# Redesigning a nanobody against a Saprospira DUF7793 protein

The target was a DUF7793 domain-containing protein from Saprospira grandis, and the sequence used may be just one domain of it. The site was a helical surface with a neighbouring strand and loop. All structures and binding effects here were inferred by computation, and none was observed experimentally.

Target: MNLKELGQVGPTIYYLRKDGVIHTVTTDPQAIQLDLMIANFEFIKQLAIERKQALRMLTDFSGSQKMGKAERDFLKSEQMKTYAPYILGTALVTPNFLSRMIGNFVMSVSTNNHNVKLFGQEEQAVHWLLQLPSRIV

Starting nanobody: QVQLVESGGGLVQAGGSLRLSCAASRSNFIFKRMGWYRQAPGKQRELVADITISGRTNYADSVKGRFTIARDNAKNTAYLQMNSLKPEDTAVYYCNAVQFSRDDKDLWGQGTQVTVSS

Co-folded model of the target and the binder:
């Protein structure tokens, strides 16, 4: 793999693709916790500032993941709005594209503050991400 | 290498206030928890207060209502506002931060002296 590793936040490793998309891989799937969620958004913000551009995020979504009320409330919060300028969009890629559980998850994380979309194949996810207009930060 | 740098200690009269700051020397580290411990001569180091990245706080009973901890995630900085100081608050205060890493390693500052005179 010729991807550049940019860093790691807990179980999540951030890679830079040649096309400029940020690819995240989670090595130990687990329940989403608020502290870890915020840590990832802080890291994303730092990356965007260093790169002077809002990020195109590509995430492999292979595990069963749960969010509690605190996590869902955060995604709608004023604090989440402070991270939104740094993210153009997040594409979730999963082999189980038609799962109702995964669809419900995407609906819960896709808010006015965070543009999230589900894809069955990586190529389609990347295509969508690259169509998003750039934003200098 | 990242270092924690404390500031704000010193000598103050009982009833007074001090504000401690603790900043990471590099901005690209993400800490799951930051806080302060204190150690008086001849005593064990004890937790004073800590705060998670989501803002959850924990205080020692002896400082509740008098001390307030806060953090600025963007600056990797934590602040301890110490009000209504008592002579028994006299100690070296050590900043502590826990990284999001494979081992959740702790980092410690060098300590700053707080002396409360009666």
């Amino acid at each position: 793999m010729n991807l550049k590793e940019l860093g790691q936040v807990g179980p999540t490793i951030y890679y830079l693709r040649k096309d400029g998309v940020i690819h995240t891989v989670t090595t130990d799937p687990q329940a989403i916790q608020l502290d870890l969620m915020i840590a990832n958004f802080e890291f994303i913000k730092q990356l965007a500032i260093e790169r002077k551009q809002a990020l195109r995020m590509l995430t492999d979504f292979s595990g069963s993941q749960k969010m509690g009320k605190a996590e869902r409330d955060f995604l709608k919060s004023e604090q989440m709005k402070t991270y939104a300028p740094y993210i153009l969009g997040t594409a979730l890629v999963t082999p189980n594209f038609l799962s109702r559980m995964i669809g419900n998850f995407v609906m819960s994380v896709s808010t006015n503050n965070h543009n999230v979309k589900l894809f069955g194949q990586e190529e389609q996810a990347v295509h969508w991400l690259l169509q998003l207009p750039s934003r200098i930060v | 290498q990242v270092q924690l740098v404390e500031s704000g200690g010193g000598l103050v009269q009982a009833g007074g206030s001090l504000r401690l700051s603790c900043a990471a020397s590099r901005s690209n580290f993400i800490f799951k928890r930051m806080g302060w411990y204190r150690q008086a001569p001849g005593k064990q180091r004890e937790l004073v207060a800590d705060i998670t990245i989501s803002g959850r706080t924990n205080y020692a009973d002896s400082v509740k209502g008098r001390f307030t901890i806060a953090r600025d995630n963007a600056k990797n900085t934590a602040y301890l506002q110490m009000n209504s100081l008592k002579p028994e608050d006299t100690a070296v205060y050590y900043c502590n931060a826990v990284q999001f890493s494979r081992d959740d390693k702790d980092l410690w500052g060098q300590g700053t002296q707080v002396t409360v005179s009666s």

Numbering is sequential along each chain, rather than by an antibody scheme. At the start, the binder's CDR1 lay against target A39, E42, F43 and Q46, CDR2 gathered around D35, and CDR3 reached V9 and L36.

Each design added swaps to the working design, the best so far. Swapped residues are the binder's, and the residues they touch are the target's.

## 1. N28L, T52S, S101T

N28 in CDR1 grazed Q46 and E50, T52 in CDR2 hydrogen-bonded to D35, and S101 in CDR3 had no lasting partner. The model output was improved binding, and this became the working design.

L28 nestled against F43, Q46, L47 and E50, with a backbone hydrogen bond to Q46. S52 only brushed D35, and T101 stayed free. Leucine covering the hydrophobic F43 and L47 was the likeliest benefit, though it was not tested alone.

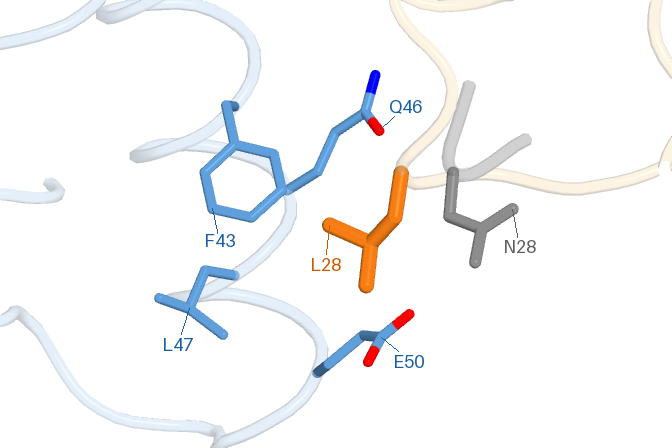
N28L beside target F43, Q46, L47 and E50, with the old side chain gray, the new one orange and target residues blue. Throughout, dashed lines are the polar contacts of just the one model drawn; only those that persist from model to model count as bonds in the text.

## 2. F29L, S52T

F29 lightly touched Q46, as S52 did D35. On evaluation, this binder was predicted to bind more weakly than the working design.

It adopted a different pose, with L29 against V9 and bonded backbone to backbone with G10. T52 regained its hydrogen bond to D35. These local gains apparently did not make up for the changed docking.

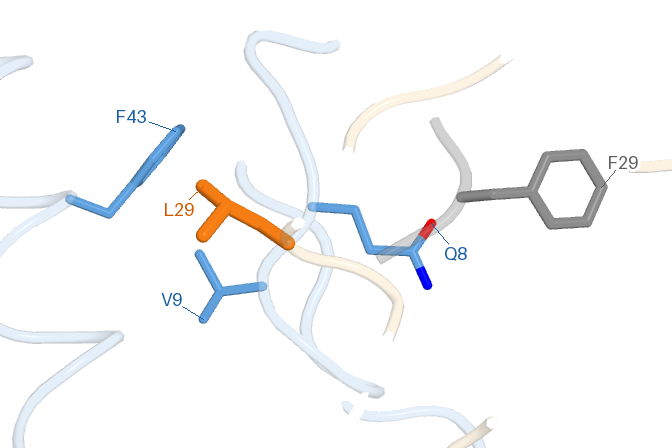
F29L near target Q8, V9 and F43, with the old binder laid onto the new pose.

## 3. S27D, I30M, R102L

S27 hydrogen-bonded to E50, I30 rested on A39, E42 and F43, and R102 skimmed Q8, G10 and target T27. Against the working design, these swaps were predicted to leave a far poorer binder.

No reliable pose emerged. Aspartate may have been repelled by E50, and flexible methionine may have fitted less snugly than isoleucine.

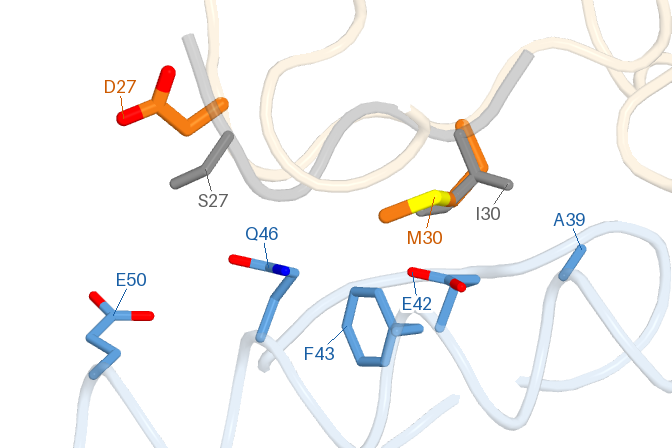
I30M and S27D with target A39, E42, F43, Q46 and E50.

## 4. S27T, F100L, R102Y

S27 bonded to E50, and R102 lay loosely by Q8. F100 covered D35, L36 and A39 while its backbone bonded to that of G10. What the swaps did, in the model, was sharply reduce binding.

The binder's T27 merely grazed Q46, L100 leaned on V9, and Y102 met Q8 and P11. Losing both the E50 bond and the ring's hold on the helix probably outweighed the new packing.

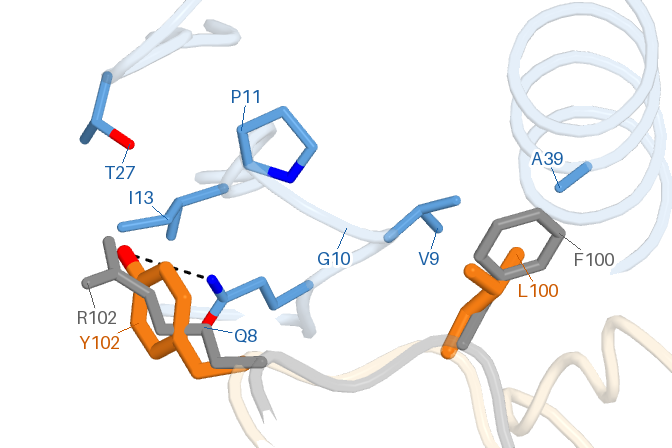
F100L and R102Y among target Q8, V9, G10, P11 and A39.

## 5. L28Y, R102S

L28 occupied the patch around F43 and L47, while R102 made only glancing contacts. The model output was severely impaired binding.

The complex could not be placed with confidence. Tyrosine may have been too long and rigid for the space leucine filled.

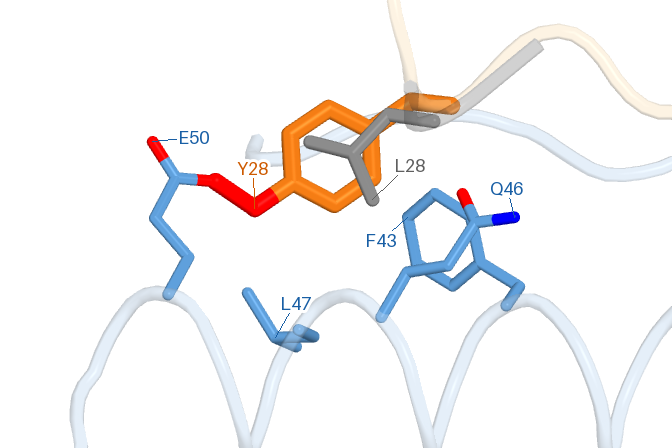
L28Y beside target F43, Q46, L47 and E50.

## 6. F100D, R102L

F100 lay over D35, L36 and A39, and R102 brushed the strand and loop nearby. This binder was evaluated as far weaker in predicted binding.

Its pose was unresolved. Aspartate would remove a broad hydrophobic surface and bring negative charge close to D35, both plausible costs.

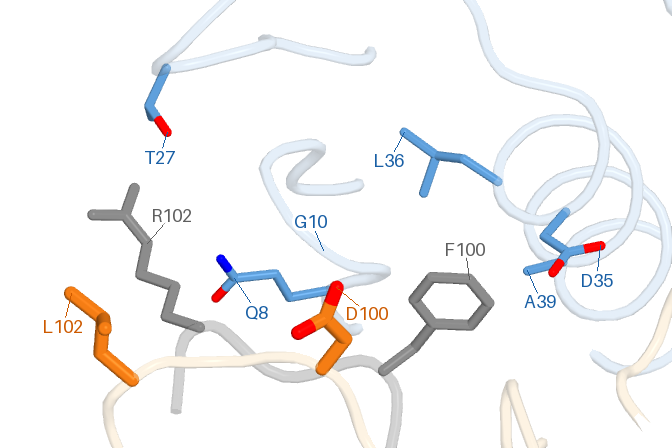
F100D and R102L near target Q8, G10, D35, L36 and A39, with the variant laid onto the earlier pose.

## 7. S52R, R102T

S52 scarcely reached D35, and R102 scarcely reached Q8, G10 and target T27. Against the working design, predicted binding was about unchanged, and the swaps were not kept.

R52 formed a salt bridge with D35, but the binder's R56 lost its own, so one arginine seemingly just replaced another. Binder N76 gained a hydrogen bond to Q46. T102 had no steady contact, suggesting that arginine was dispensable there.

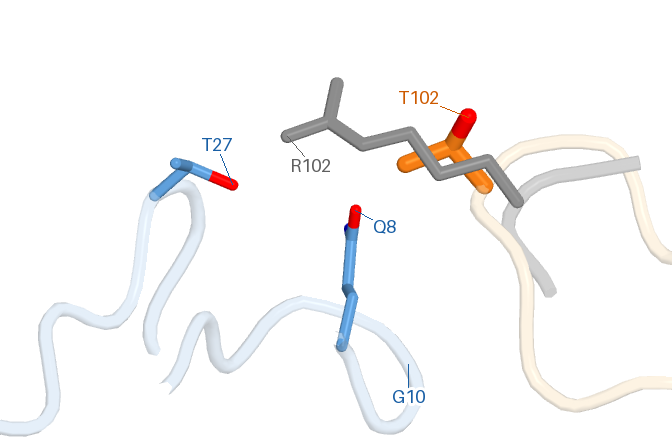
R102T near target Q8, G10 and T27.

## 8. I30L, I53G

I30 sat on A39, E42 and F43, and I53 on D35, I38 and A39. The computed effect was a large drop in binding.

L30 no longer reached A39, and G53 only grazed D35. The pose shifted, costing the packing of binder L28 on Q46 and binder N73 on E42, along with the F100 bond to target G10. The isoleucines flanking A39 probably seated the whole interface.

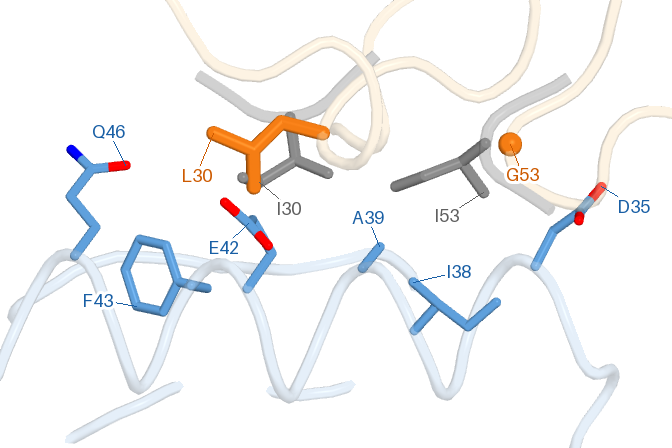
I30L and I53G along target D35, I38, A39, E42 and F43.

## 9. S27F, S54W

S27 bonded to E50. S54 touched L34 and bonded to D35 through both backbone and side chain. The model returned greatly impaired binding.

No dependable pose was found. Bulky rings in place of small hydroxyl groups likely sacrificed hydrogen bonds and crowded the helix.

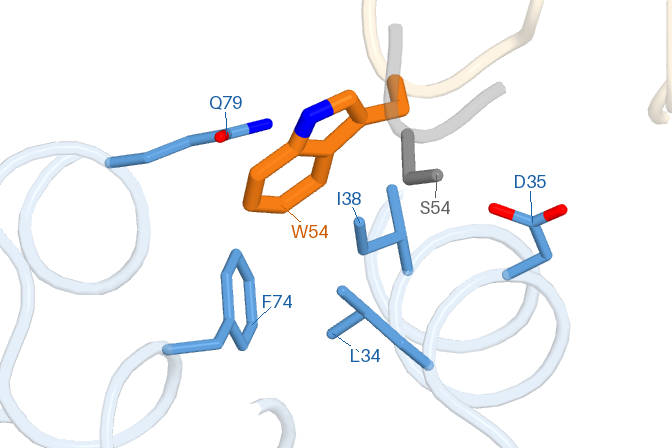
S54W with target L34, D35, I38, F74 and Q79.

## 10. S54G, R102L

S54 engaged L34 and D35, while R102 sat lightly near Q8. Evaluation predicted much weaker binding than for the working design.

G54 kept only the backbone bond to D35, and L102 found no stable partner. Since design 7 had tolerated losing R102, the missing serine side chain was the stronger suspect.

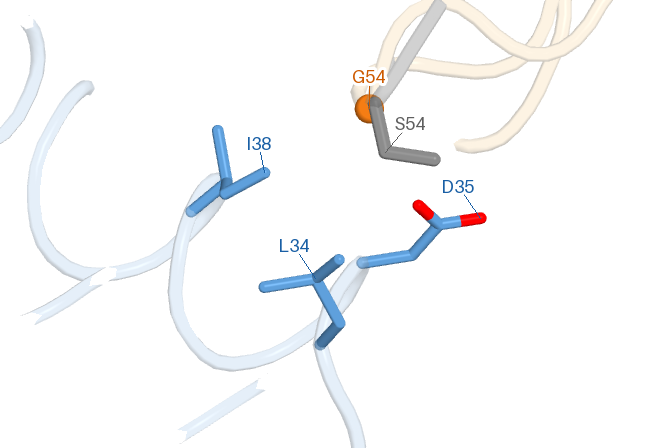
S54G beside target L34, D35 and I38.

## 11. F29L, S52R, F100L

F29 and S52 made faint contacts with Q46 and D35 respectively, whereas F100 spanned D35, L36 and A39. The swaps were predicted to leave a much poorer binder.

The docking was too uncertain to read. Both leucines had appeared in earlier setbacks, so either could have contributed.

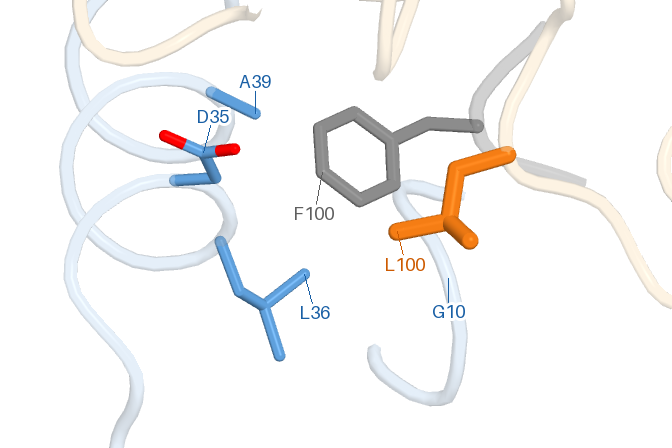
F100L near target G10, D35, L36 and A39, with the variant laid onto the earlier pose.

## 12. S27K, I53R

S27 bonded to E50, and I53 pressed against D35, I38 and A39. What the pair did was lower predicted binding steeply.

No credible pose resulted. Although positive charges might seem suited to this acidic helix, long charged chains probably could not replace a short hydrogen bond and compact hydrophobic packing.

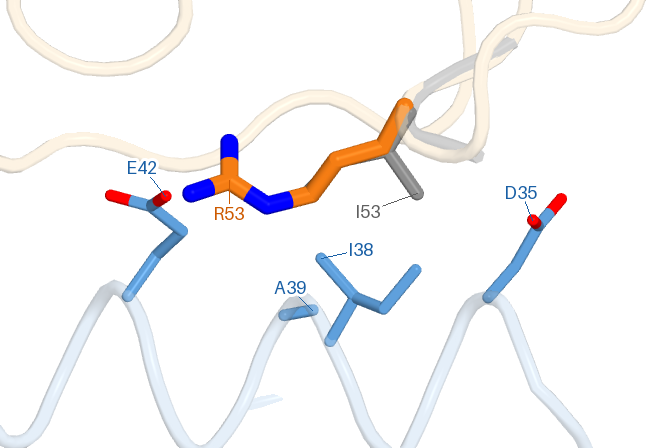
I53R near target D35, I38, A39 and E42, with the variant laid onto the earlier pose.

## 13. F29V, V98I

F29 just reached Q46, and V98 had no persistent target contact. The model output was improved binding, and both swaps entered the working design.

V29 still grazed Q46, and I98 remained off the target, so their contacts did not explain the gain. Better support for the binder's own loops was one possibility.

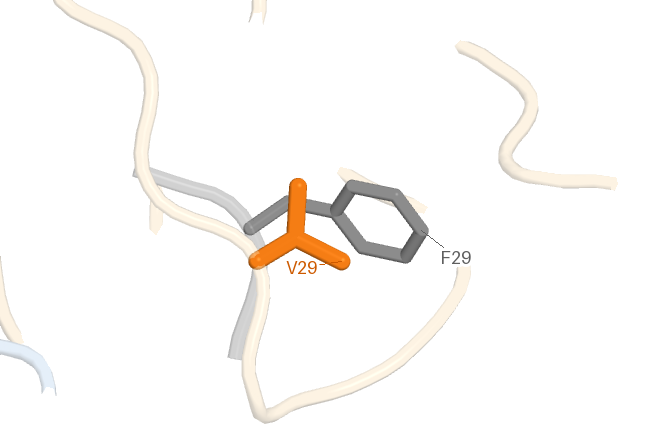
F29V, with no target residue close enough to be drawn.

## 14. S54N, F100Y, T101R

S54 touched L34 and bonded to D35. F100 contacted V9, G10, D35, L36 and A39, and T101 brushed G10. Once evaluated, this binder was expected to bind far more weakly.

Without a trustworthy pose, the cause stayed open. Asparagine may have fitted poorly beside D35, or arginine may have crowded the G10 loop.

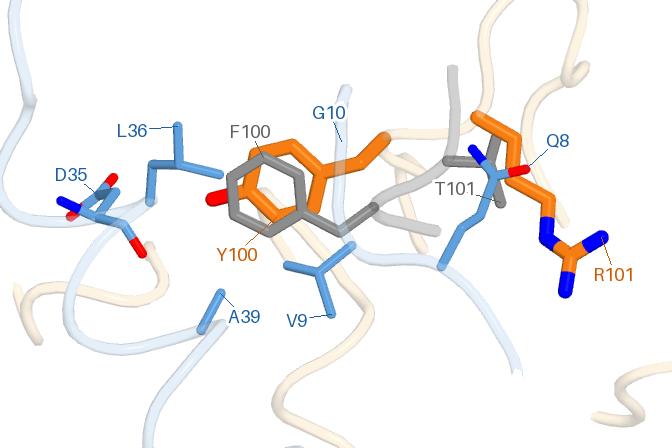
F100Y and T101R near target Q8, V9, G10, D35, L36 and A39, with the variant laid onto the earlier pose.

## 15. I30R, F100W

I30 lay on A39, E42 and F43, and F100 between the helix and V9. Against the working design, the prediction was a far poorer binder.

The model settled on no clear pose. Arginine could have buried a charge against F43, and tryptophan could have overfilled the space by L36.

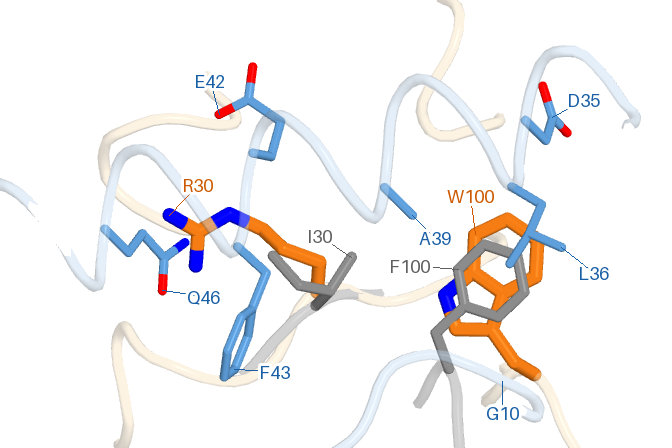
F100W and I30R near target G10, L36, A39, E42 and F43, with the variant laid onto the earlier pose.

## 16. L28Y, R102Y

L28 covered F43, Q46, L47 and E50, and R102 now rested on Q8. These swaps cut modelled binding heavily.

The placement was again uncertain. A second setback with Y28 strengthened the suspicion of poor fit, although R102 had changed both times.

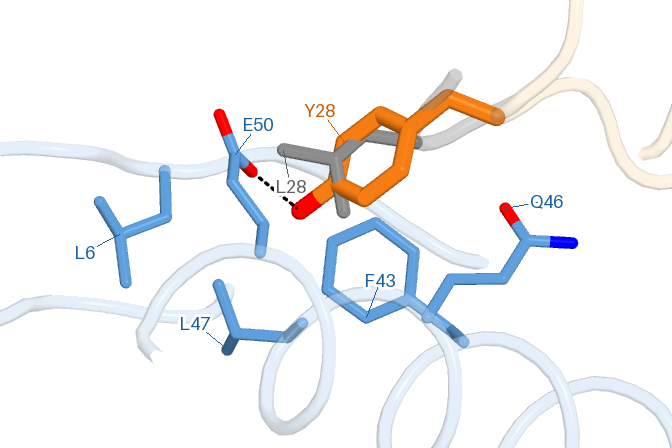
L28Y with target L6, F43, Q46, L47 and E50.

## 17. S52I, T101V

S52 and T101 made only marginal contacts, with D35 and G10 respectively. The model output was strongly impaired binding.

No convincing pose formed, and such light contacts explained little. Both swaps traded a hydroxyl for hydrocarbon, perhaps unsettling the loops or shielding D35 from water.

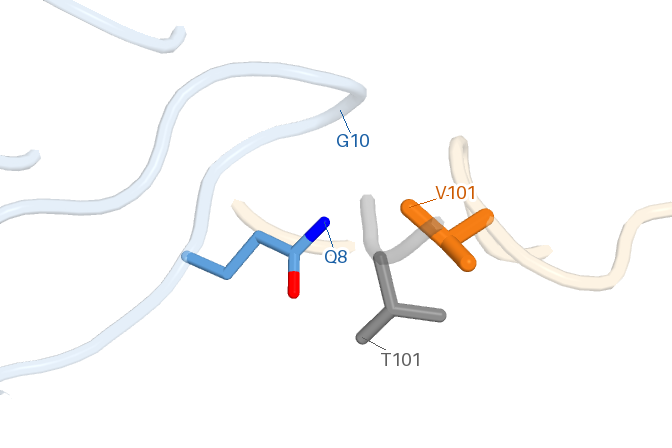
T101V near target Q8 and G10.

## 18. Q99E, F100Y

Q99 had no steady partner. F100 touched V9, D35, L36 and A39 and bonded to the G10 backbone. On evaluation, this binder was predicted to bind more strongly, and it became the working design.

Y100 kept the backbone bond and lay against G10, L36 and A39. Binder R102 gained a backbone hydrogen bond to Q8, while E99 stayed off the target. CDR3 may have settled better along the strand, though neither swap could be credited alone. The trouble in design 14 thus probably involved S54N or T101R.

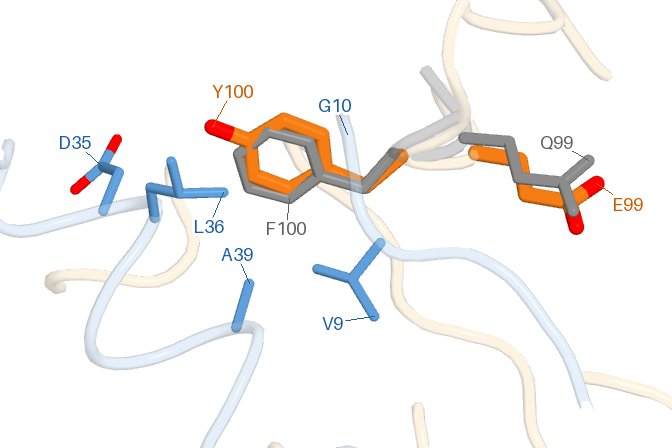
F100Y and Q99E with target V9, G10, D35, L36 and A39.

## The resulting nanobody

Design 18 was the best overall, carrying N28L, F29V, T52S, V98I, Q99E, F100Y and S101T. Its predicted binding was far better than the starting design's, and its interface was modelled with confidence.

Final sequence: QVQLVESGGGLVQAGGSLRLSCAASRSLVIFKRMGWYRQAPGKQRELVADISISGRTNYADSVKGRFTIARDNAKNTAYLQMNSLKPEDTAVYYCNAIEYTRDDKDLWGQGTQVTVSS

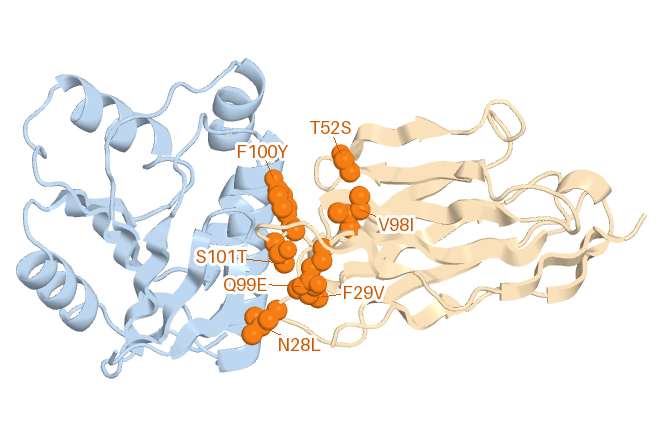
The final complex, with the target pale blue, the binder pale orange and side chains that differ from the start as orange spheres.

## What this target wants

The predictions favor compact hydrophobic side chains along the helix: binder L28 over target F43 and L47, and binder I30 and I53 around target A39. Binder position 100 suits tyrosine or phenylalanine against target L36 and A39, with its backbone bonded to target G10.

Around this core, they favor polar partners for the target's acids: binder S27 for E50, and binder S54 and R56 for D35. Backbone bonds from binder L28 and V29 to target Q46, and from binder R102 to target Q8, complete the fit, along with framework N73 against target E42.

The predictions disfavor large rings at binder positions 27, 28 and 54, charges at 27, 30 and 53, glycine at 53 or 54, and leucine, aspartate or tryptophan at 100. Another arginine for target D35 brought no evident gain. Because every design combined swaps, these preferences for individual positions remain inferences.